# Substitutions in an antibody Fv against a bacterial stress-response protein

The target is a bacterial stress-response A/B barrel domain-containing protein.

Target sequence: MIKHLVLFQFKEPKLKALDEAAAQLKALLGVVPSLRSMEVGVDFVKSERSMDLSLIATFDDEAGLEAYIHHPAHQEVATFIKAHALLSKACDYQF

Starting Fv, numbered sequentially along each chain: VH: EVQLVESGGGLVQPGGSLRLSCAASGFTLDNNWMSWVRQAPGKGPEWVANIIVKGDIAHYVDSVKGRFTISRDNAKNSLYLQMNSLRAEDTAVYYCARQDEDTFAFEYWGQGTLVTVSS VL: DIQMTQSPSSLSASVGDRVTVTCRASEFVYNYVNWYQQKPGKAPKVLIYAANNLQSGVPSRFSGSGSGTDFTLTISSLQPEDFATYYCQQNFGLPWTFGQGTKLEIK

Predicted complex (target, then binder):
């Protein structure tokens, strides 16, 4: 199985954008057929090394991850996040 | 044994309302994705709506958004479709179906209930 | 919406024949296509999921193939109980859409 982890840092003002991004990401479950699970969290520590938002998603294989990346519903969410994010970092691994 | 039994179909005038029911047995409805799929006479099936386990999230085909509401009552193990502002093009056999969360396929179907929207 | 176009719309065949039905998606759907059989007065029954996986309890004479936009259902040796209408359905993008059907008739 594949785990897809992404961390985001958002531009200010960000409270509404974080809530909306989290809602849009969670809504992908049951829409994208390759998406097995989706966990989304907003950071609460807010330290110098903290990011603002995380997702952890799972897929059966790399083909499933590719189908997710190219899915129109995911691309709409990615467009919203890109308009609000300063940066993102990802880690994709087998488990 | 999985069984799905639809009821509540009938003849209704355009602009009217109906509430369809689906009684489930052999499984618990709250742990499963459920859908309504309709089939107009002489046509292929059309997915109408579903409700999934997490957060009771529902999806609808665009032609019924704002008019139809899918819901479930876990205590009665029953699925519902509230249909308002009915149109002639809503005329179909309506099936209750259990949807597989991994394949999104409609694995189990009821026998359907006929809805006729006619003046 | 993703359009699913089936071909042929109807087909006559004899018991024992090899039969193929095709389905074309208007957009790339990877392997997210299911196949259903429907007999008159009955609800559809799923035969194949994810393009080529046989549903439990479905006879091995049924098989599916394809990916992307072009998909095929094959019946290797037609039996009397296989005369029905067959539908493909994509489950990649909402709304999940069915083809118009292929009616398989006895010759």
């Amino acid at each position: 199985m594949i785990k897809h982890l992404v961390l985001f840092q958002f531009k200010e003002p960000k409270l509404k954008a974080l809530d909306e991004a989290a809602a849009q990401l969670k809504a992908l479950l049951g829409v994208v057929p390759s998406l097995r699970s989706m966990e989304v969290g907003v950071d609460f520590v807010k330290s110098e090394r903290s990011m603002d938002l995380s997702l952890i998603a799972t897929f059966d294989d790399e083909a499933g991850l590719e189908a997710y990346i190219h899915h129109p519903a995911h691309q709409e969410v990615a467009t919203f996040i890109k308009a609000h994010a300063l940066l993102s970092k990802a880690c994709d691994y087998q488990f | 044994e999985v069984q799905l039994v639809e009821s509540g179909g009938g003849l209704v005038q355009p602009g009217g309302s109906l509430r369809l029911s689906c009684a489930a047995s052999g499984f618990t409805l709250d742990n499963n994705w459920m859908s309504w799929v309709r089939q107009a006479p002489g046509k292929g099936p059309e997915w109408v709506a579903n409700i999934i386990v997490k957060g009771d999230i529902a999806h609808y085909v665009d032609s019924v958004k704002g008019r139809f509401t899918i819901s479930r009552d876990n205590a009665k193990n029953s699925l519902y479709l509230q249909m308002n502002s009915l149109r002639a093009e809503d005329t179909a056999v309506y099936y209750c179906a259990r949807q597989d969360e991994d394949t999104f396929a409609f694995e189990y179907w009821g026998q359907g209930t006929l809805v006729t929207v006619s003046s | 919406d993703i359009q699913m176009t089936q071909s042929p719309s109807s087909l006559s065949a004899s018991v024992g024949d090899r039969v193929t039905v095709t389905c074309r998606a208007s957009e790339f759907v990877y392997n997210y296509v299911n196949w259903y059989q429907q007999k008159p007065g009955k609800a559809p029954k799923v035969l194949i999921y994810a393009a080529n996986n046989l549903q439990s309890g479905v006879p091995s004479r049924f098989s599916g193939s394809g990916s992307g936009t072009d998909f095929t259902l094959t019946i290797s040796s037609l039996q009397p109980e296989d005369f029905a209408t067959y539908y493909c359905q994509q489950n990649f993008g909402l709304p999940w859409t069915f083809g118009q059907g292929t009616k398989l008739e006895i010759k």

All structures and binding effects are model predictions, and experiments could give different results.

## 1. VH K54L + VL Y32V

VH K54 grazes target L29, while VL Y32 rests against target P33 and S34. The substitutions are predicted to weaken binding greatly, and the starting design remains the incumbent. The mutant cannot be placed reliably on the target. Valine may be too short to replace the tyrosine ring, although K54L could also contribute.

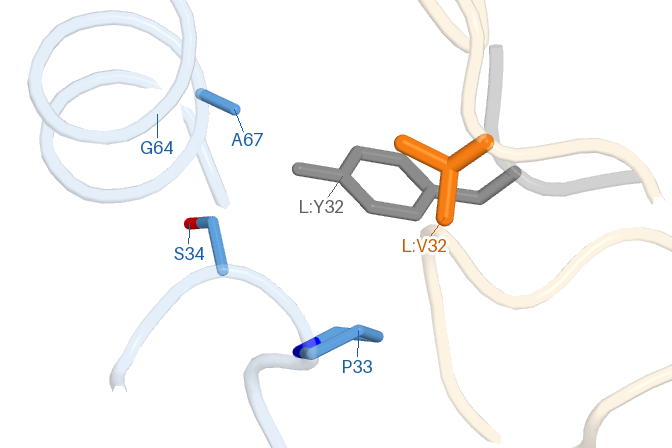
VL Y32V near target P33, S34, G64 and A67, with the old side chain gray, the new one orange and target residues blue. Only one of the repeated predictions is pictured each time, with dashes for its possible hydrogen bonds; a bond that most other predictions lack is treated as absent in the text.

## 2. VH D102L + VH F104I

In CDR-H3, D102 forms a salt bridge and a backbone hydrogen bond with target R36, and F104 covers the target loop from G30 to P33. Predicted affinity falls sharply relative to the incumbent. No dependable binding mode emerges. Leucine cannot pair with a charge and isoleucine lacks a flat ring, so either loss could be responsible.

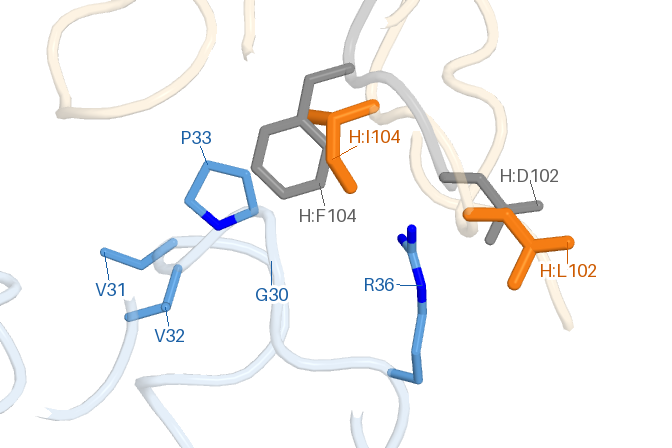
VH F104I and D102L beside target G30 to P33 and R36.

## 3. VL N91A + VL F92W

In CDR-L3, N91 lightly touches target P33, while F92 lies against target P33, H71 and P72 and makes a backbone hydrogen bond with H71. The mutant is predicted to associate more readily than the incumbent and replaces it. VL A91 remains a marginal contact, whereas W92 keeps the phenylalanine's interactions and also reaches target A67. The larger ring plausibly fills more of the surface between loop and helix, though its effect is not separated from that of N91A.

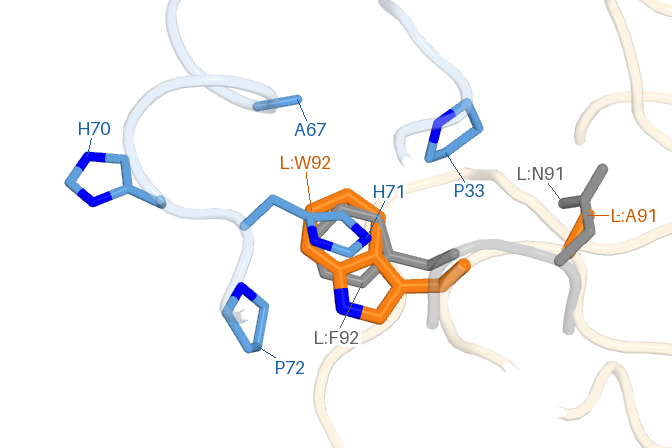
VL F92W and N91A with target P33, A67, H70, H71 and P72.

## 4. VH E101Y + VH F104I + VL Y30N + VL Y32H

VH E101 skims target R36, and VH F104 covers target G30 to P33. VL Y30 and Y32 lean on target A67 and P33/S34, respectively. The combination greatly weakens predicted binding and is discarded. The mutant's position on the target is uncertain. Shrinking several aromatic side chains at once probably removes too much contact surface.

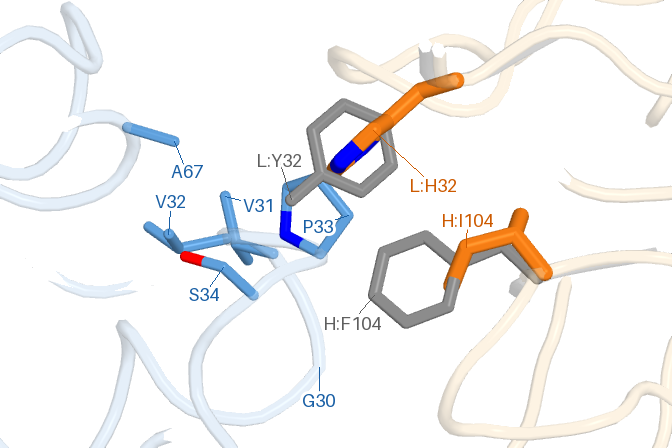
VH F104I and VL Y32H, laid onto the earlier design's pose, near target G30 to S34 and A67.

## 5. VH N32Q + VH A58T + VH D102E + VL G93A

Of these positions, only VH D102 holds a steady contact, lying against target R36 with a salt bridge and a backbone hydrogen bond. Predicted affinity increases, and the mutant becomes the incumbent. VH E102 still lies against R36 but loses both polar interactions. VL A93 brushes target H71, while VH Q32 and T58 make no lasting contact. The contacts do not explain the gain, but they suggest that the salt bridge is dispensable.

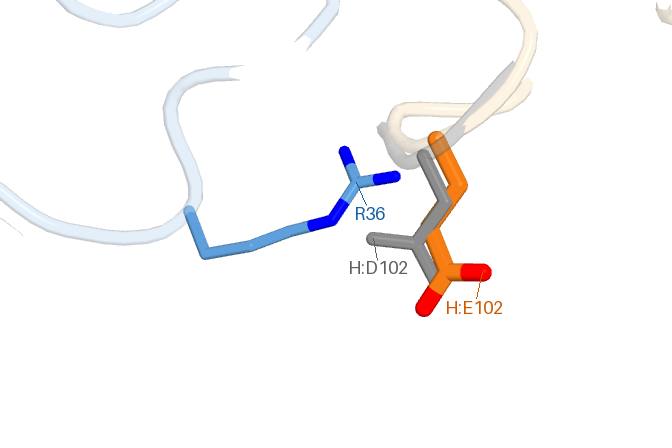
VH D102E beside target R36.

## 6. VH E101R + VL Y30A + VL Y32Q + VL L94V

VH E101 grazes target R36, while VL Y30, Y32 and L94 meet target A67, P33 and V31, respectively. The mutant is expected to associate far less readily than the incumbent and is dropped. No trustworthy complex is obtained. The VL substitutions all reduce nonpolar surface, and VH R101 may add repulsion from target R36.

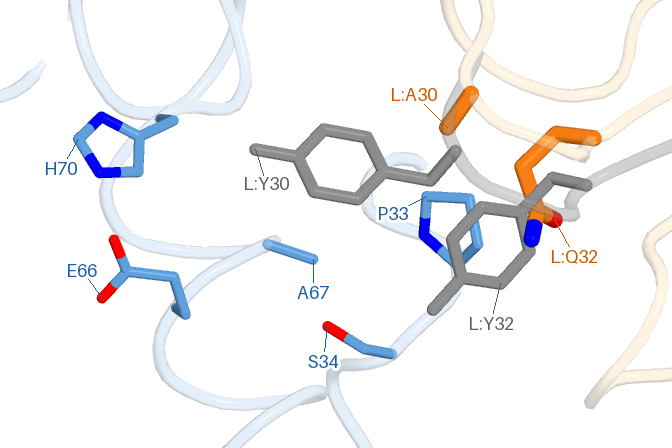
VL Y32Q and Y30A near target P33, S34, E66, A67 and H70.

## 7. VH F104L + VL L94I

VH F104 spans target G30 to P33, and VL L94 shares its contact with target V31. These substitutions are predicted to weaken binding severely, so the incumbent stands. The mutant has no well-defined placement. Both new residues are hydrophobic, which suggests that this loop requires a particular shape as well as nonpolar character.

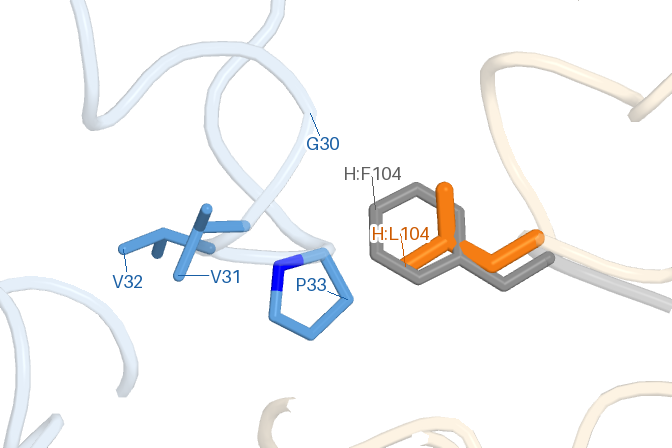
VH F104L at target G30, V31, V32 and P33.

## 8. VH F104I + VL Y30K

VH F104 sits on target G30 to P33, and VL Y30 on the helical target residue A67. Computed affinity drops steeply, and neither substitution is kept. The binding geometry is unresolved. A branched aliphatic residue and a flexible charged one may both be poor substitutes for rings on these largely nonpolar patches.

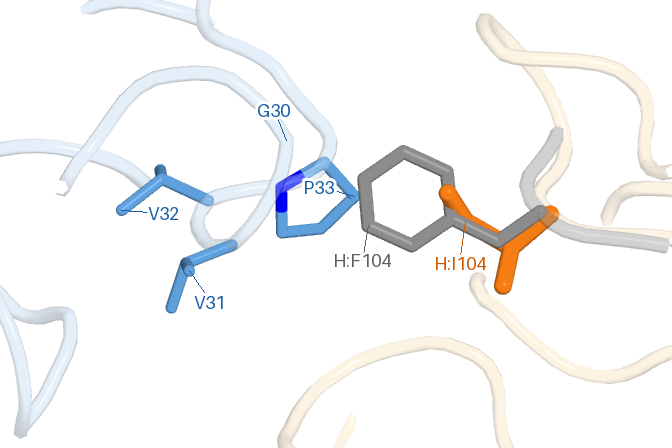
VH F104I, laid onto the earlier design's pose, at target G30 to P33.

## 9. VH I52T + VL Y30P + VL A91L + VL L94P

VH I52 skims target L29 and G30, and VL A91 skims target P33. VL Y30 and L94 sit more firmly against target A67 and V31. The mutant is predicted to associate much less readily than the incumbent and is set aside. It cannot be positioned with confidence. The prolines may distort CDR-L1 and CDR-L3, and VL L91 may crowd its neighbors.

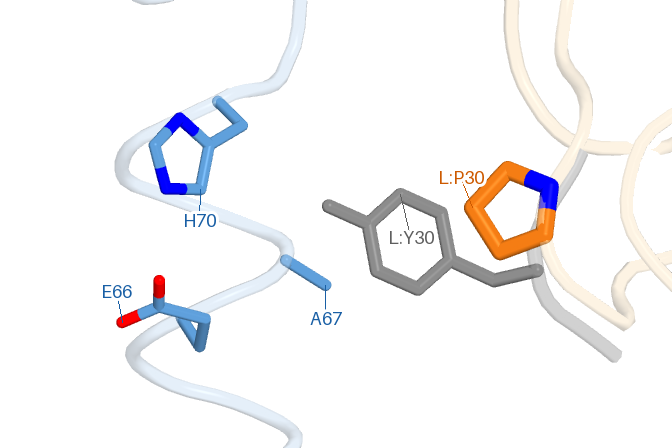
VL Y30P near target E66, A67 and H70.

## 10. VL Y32H + VL W92D

Both original rings contact target P33, and VL W92 extends to target A67, H71 and P72, with a backbone hydrogen bond to H71. The pair greatly weakens modelled binding and is not retained. No reliable pose results. Aspartate probably cannot cover the tryptophan's patch and would be costly to bury, while histidine offers less surface than tyrosine.

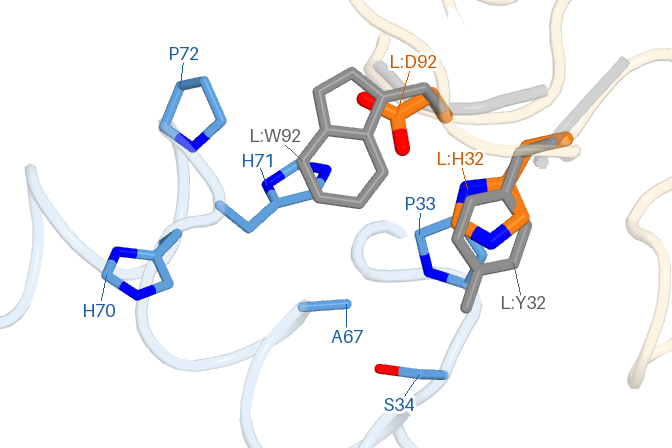
VL W92D and Y32H with target P33, S34, A67, H70, H71 and P72.

## 11. VH W33A + VH K54A

VH W33 lies against target G30, and VH K54 has no steady contact in the incumbent. Predicted affinity increases, and both alanines are carried forward. VH A33 makes no lasting contact, while A54 grazes target K26. Elsewhere, VH I57 gains contact with target A27, VH H59 leaves target V31, and VH E102 approaches the like-charged target D60. Removing bulk may let CDR-H2 settle differently, and losing the lysine may ease its approach to target K26.

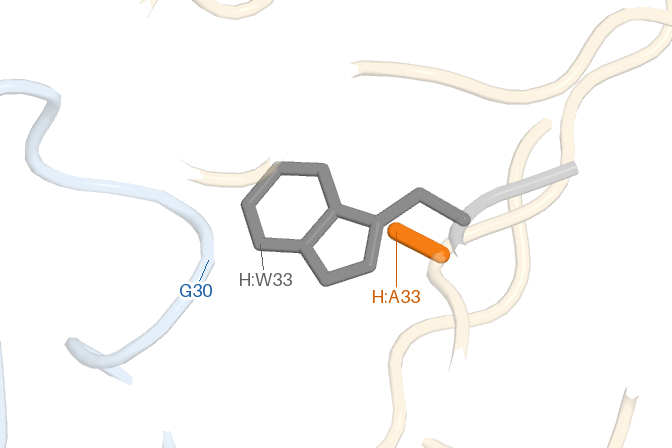
VH W33A beside target G30.

## 12. VH E101Y + VH E102Q

VH E101 lightly touches target R36, while VH E102 rests against it, close to target D60. The mutant is expected to associate about as readily as the incumbent, which stays in place. VH Y101 and Q102 retain the respective R36 contacts, and the like-charge pairing with D60 disappears. Negative charge here appears unnecessary, although opposing effects could cancel.

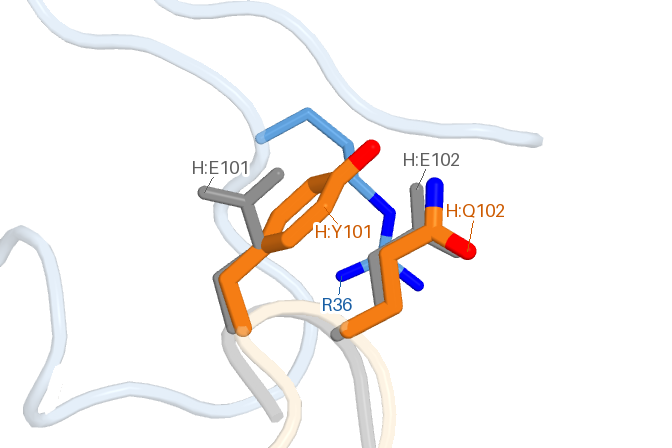
VH E102Q and E101Y beside target R36.

## 13. VH E101Q + VL V29I

VH E101 brushes target R36, and VL V29 has no steady target contact. The substitutions strengthen predicted binding, giving a new incumbent. Neither VH Q101 nor VL I29 contacts the target consistently, so the interface does not explain the gain. An indirect effect on loop conformation or overall charge is possible.

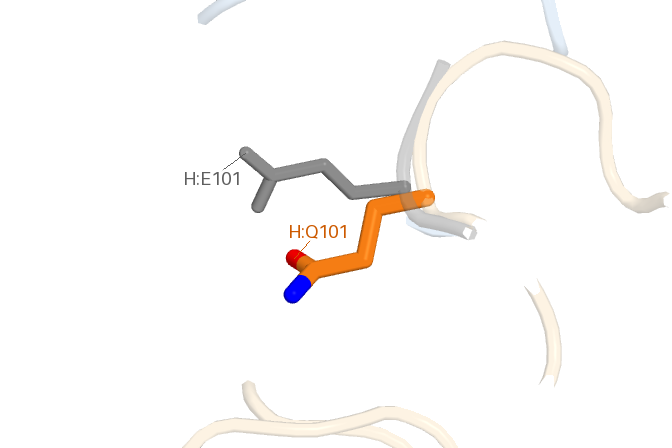
VH E101Q, with no target residue close enough to be drawn.

## 14. VH A33W + VH I52V

VH A33 makes no steady contact, and VH I52 skims target L29 and G30. Predicted affinity decreases, and the incumbent is kept. The restored VH W33 meets target G30 again and VL W96 gains contact with target V31, but VH V52 loses touch with the target and VH I57 leaves target A27. Together with mutant 11, this suggests that a bulky VH residue 33 obstructs the I57 contact, although neither mutant changes that position alone.

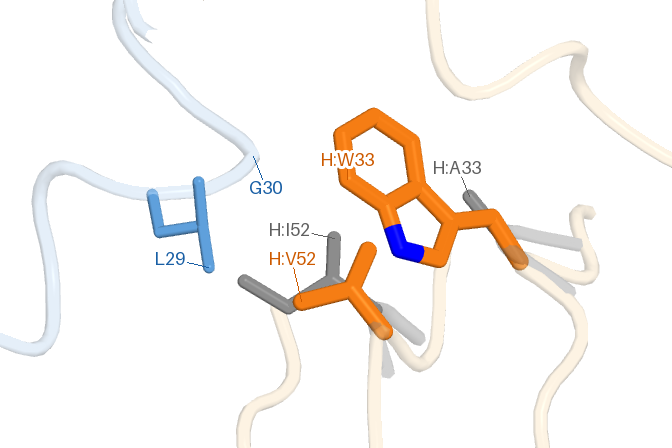
VH I52V and A33W near target L29 and G30.

## 15. VH E102V + VH F104V + VL W92Y + VL L94I

VH E102 lies against target R36, VH F104 against target G30 to P33, and VL L94 against target V31. VL W92 spans target P33, A67 and H70 to P72, keeping its backbone hydrogen bond. The mutant is predicted to associate far less readily than the incumbent and is discarded. Its placement is unreliable, plausibly because smaller or differently branched side chains loosen the fit throughout the interface.

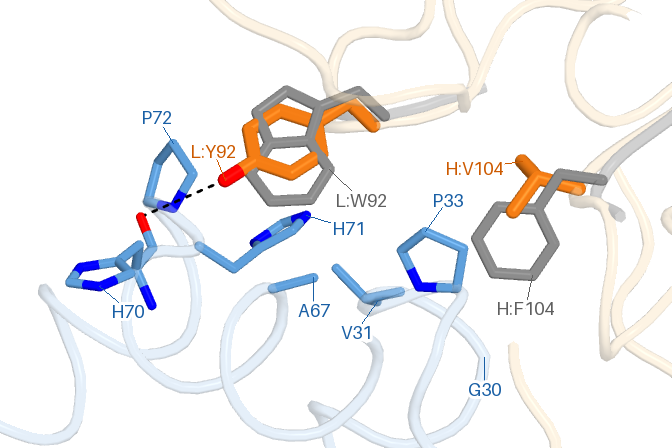
VL W92Y and VH F104V with target G30, V31, P33, A67 and H70 to P72.

## The final design and what the target favors

Mutant 13 is the best design overall, with a confidently modelled interface and far better predicted binding than the start. It carries N32Q + W33A + K54A + A58T + E101Q + D102E in VH and V29I + N91A + F92W + G93A in VL.

Final Fv: VH: EVQLVESGGGLVQPGGSLRLSCAASGFTLDNQAMSWVRQAPGKGPEWVANIIVAGDITHYVDSVKGRFTISRDNAKNSLYLQMNSLRAEDTAVYYCARQDQETFAFEYWGQGTLVTVSS VL: DIQMTQSPSSLSASVGDRVTVTCRASEFIYNYVNWYQQKPGKAPKVLIYAANNLQSGVPSRFSGSGSGTDFTLTISSLQPEDFATYYCQQAWALPWTFGQGTKLEIK

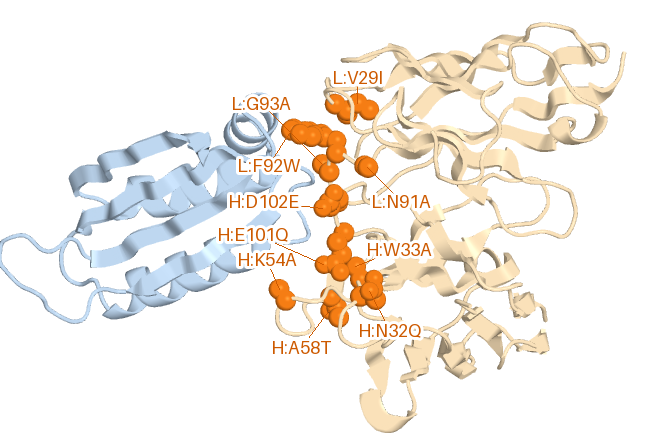
The final complex, with the target pale blue, the binder pale orange and side chains that differ from the start as orange spheres.

The predictions favor aromatic coverage of the target's G30 to P33 loop and the neighboring surface from A67 to P72. VH F104 covers the loop, VL Y32 and L94 meet target P33 and V31, and VL Y30 rests on target A67. A large ring at VL 92, tryptophan in the best design, spans both regions and retains the backbone hydrogen bond to target H71.

At the periphery, the predictions favor small residues at VH 33 and 54, with the nonpolar VH I57 against target A27. Glutamate and glutamine both appear acceptable at VH 102, where contact with target R36 needs no salt bridge.

The changes to avoid are aliphatic replacements for VH F104, smaller or more polar replacements for VL Y30 and Y32, aspartate at VL 92, and reshaping of VL L94. Every mutant containing one of these is predicted to bind far worse, but each also carries other substitutions, so the individual requirements remain inferences.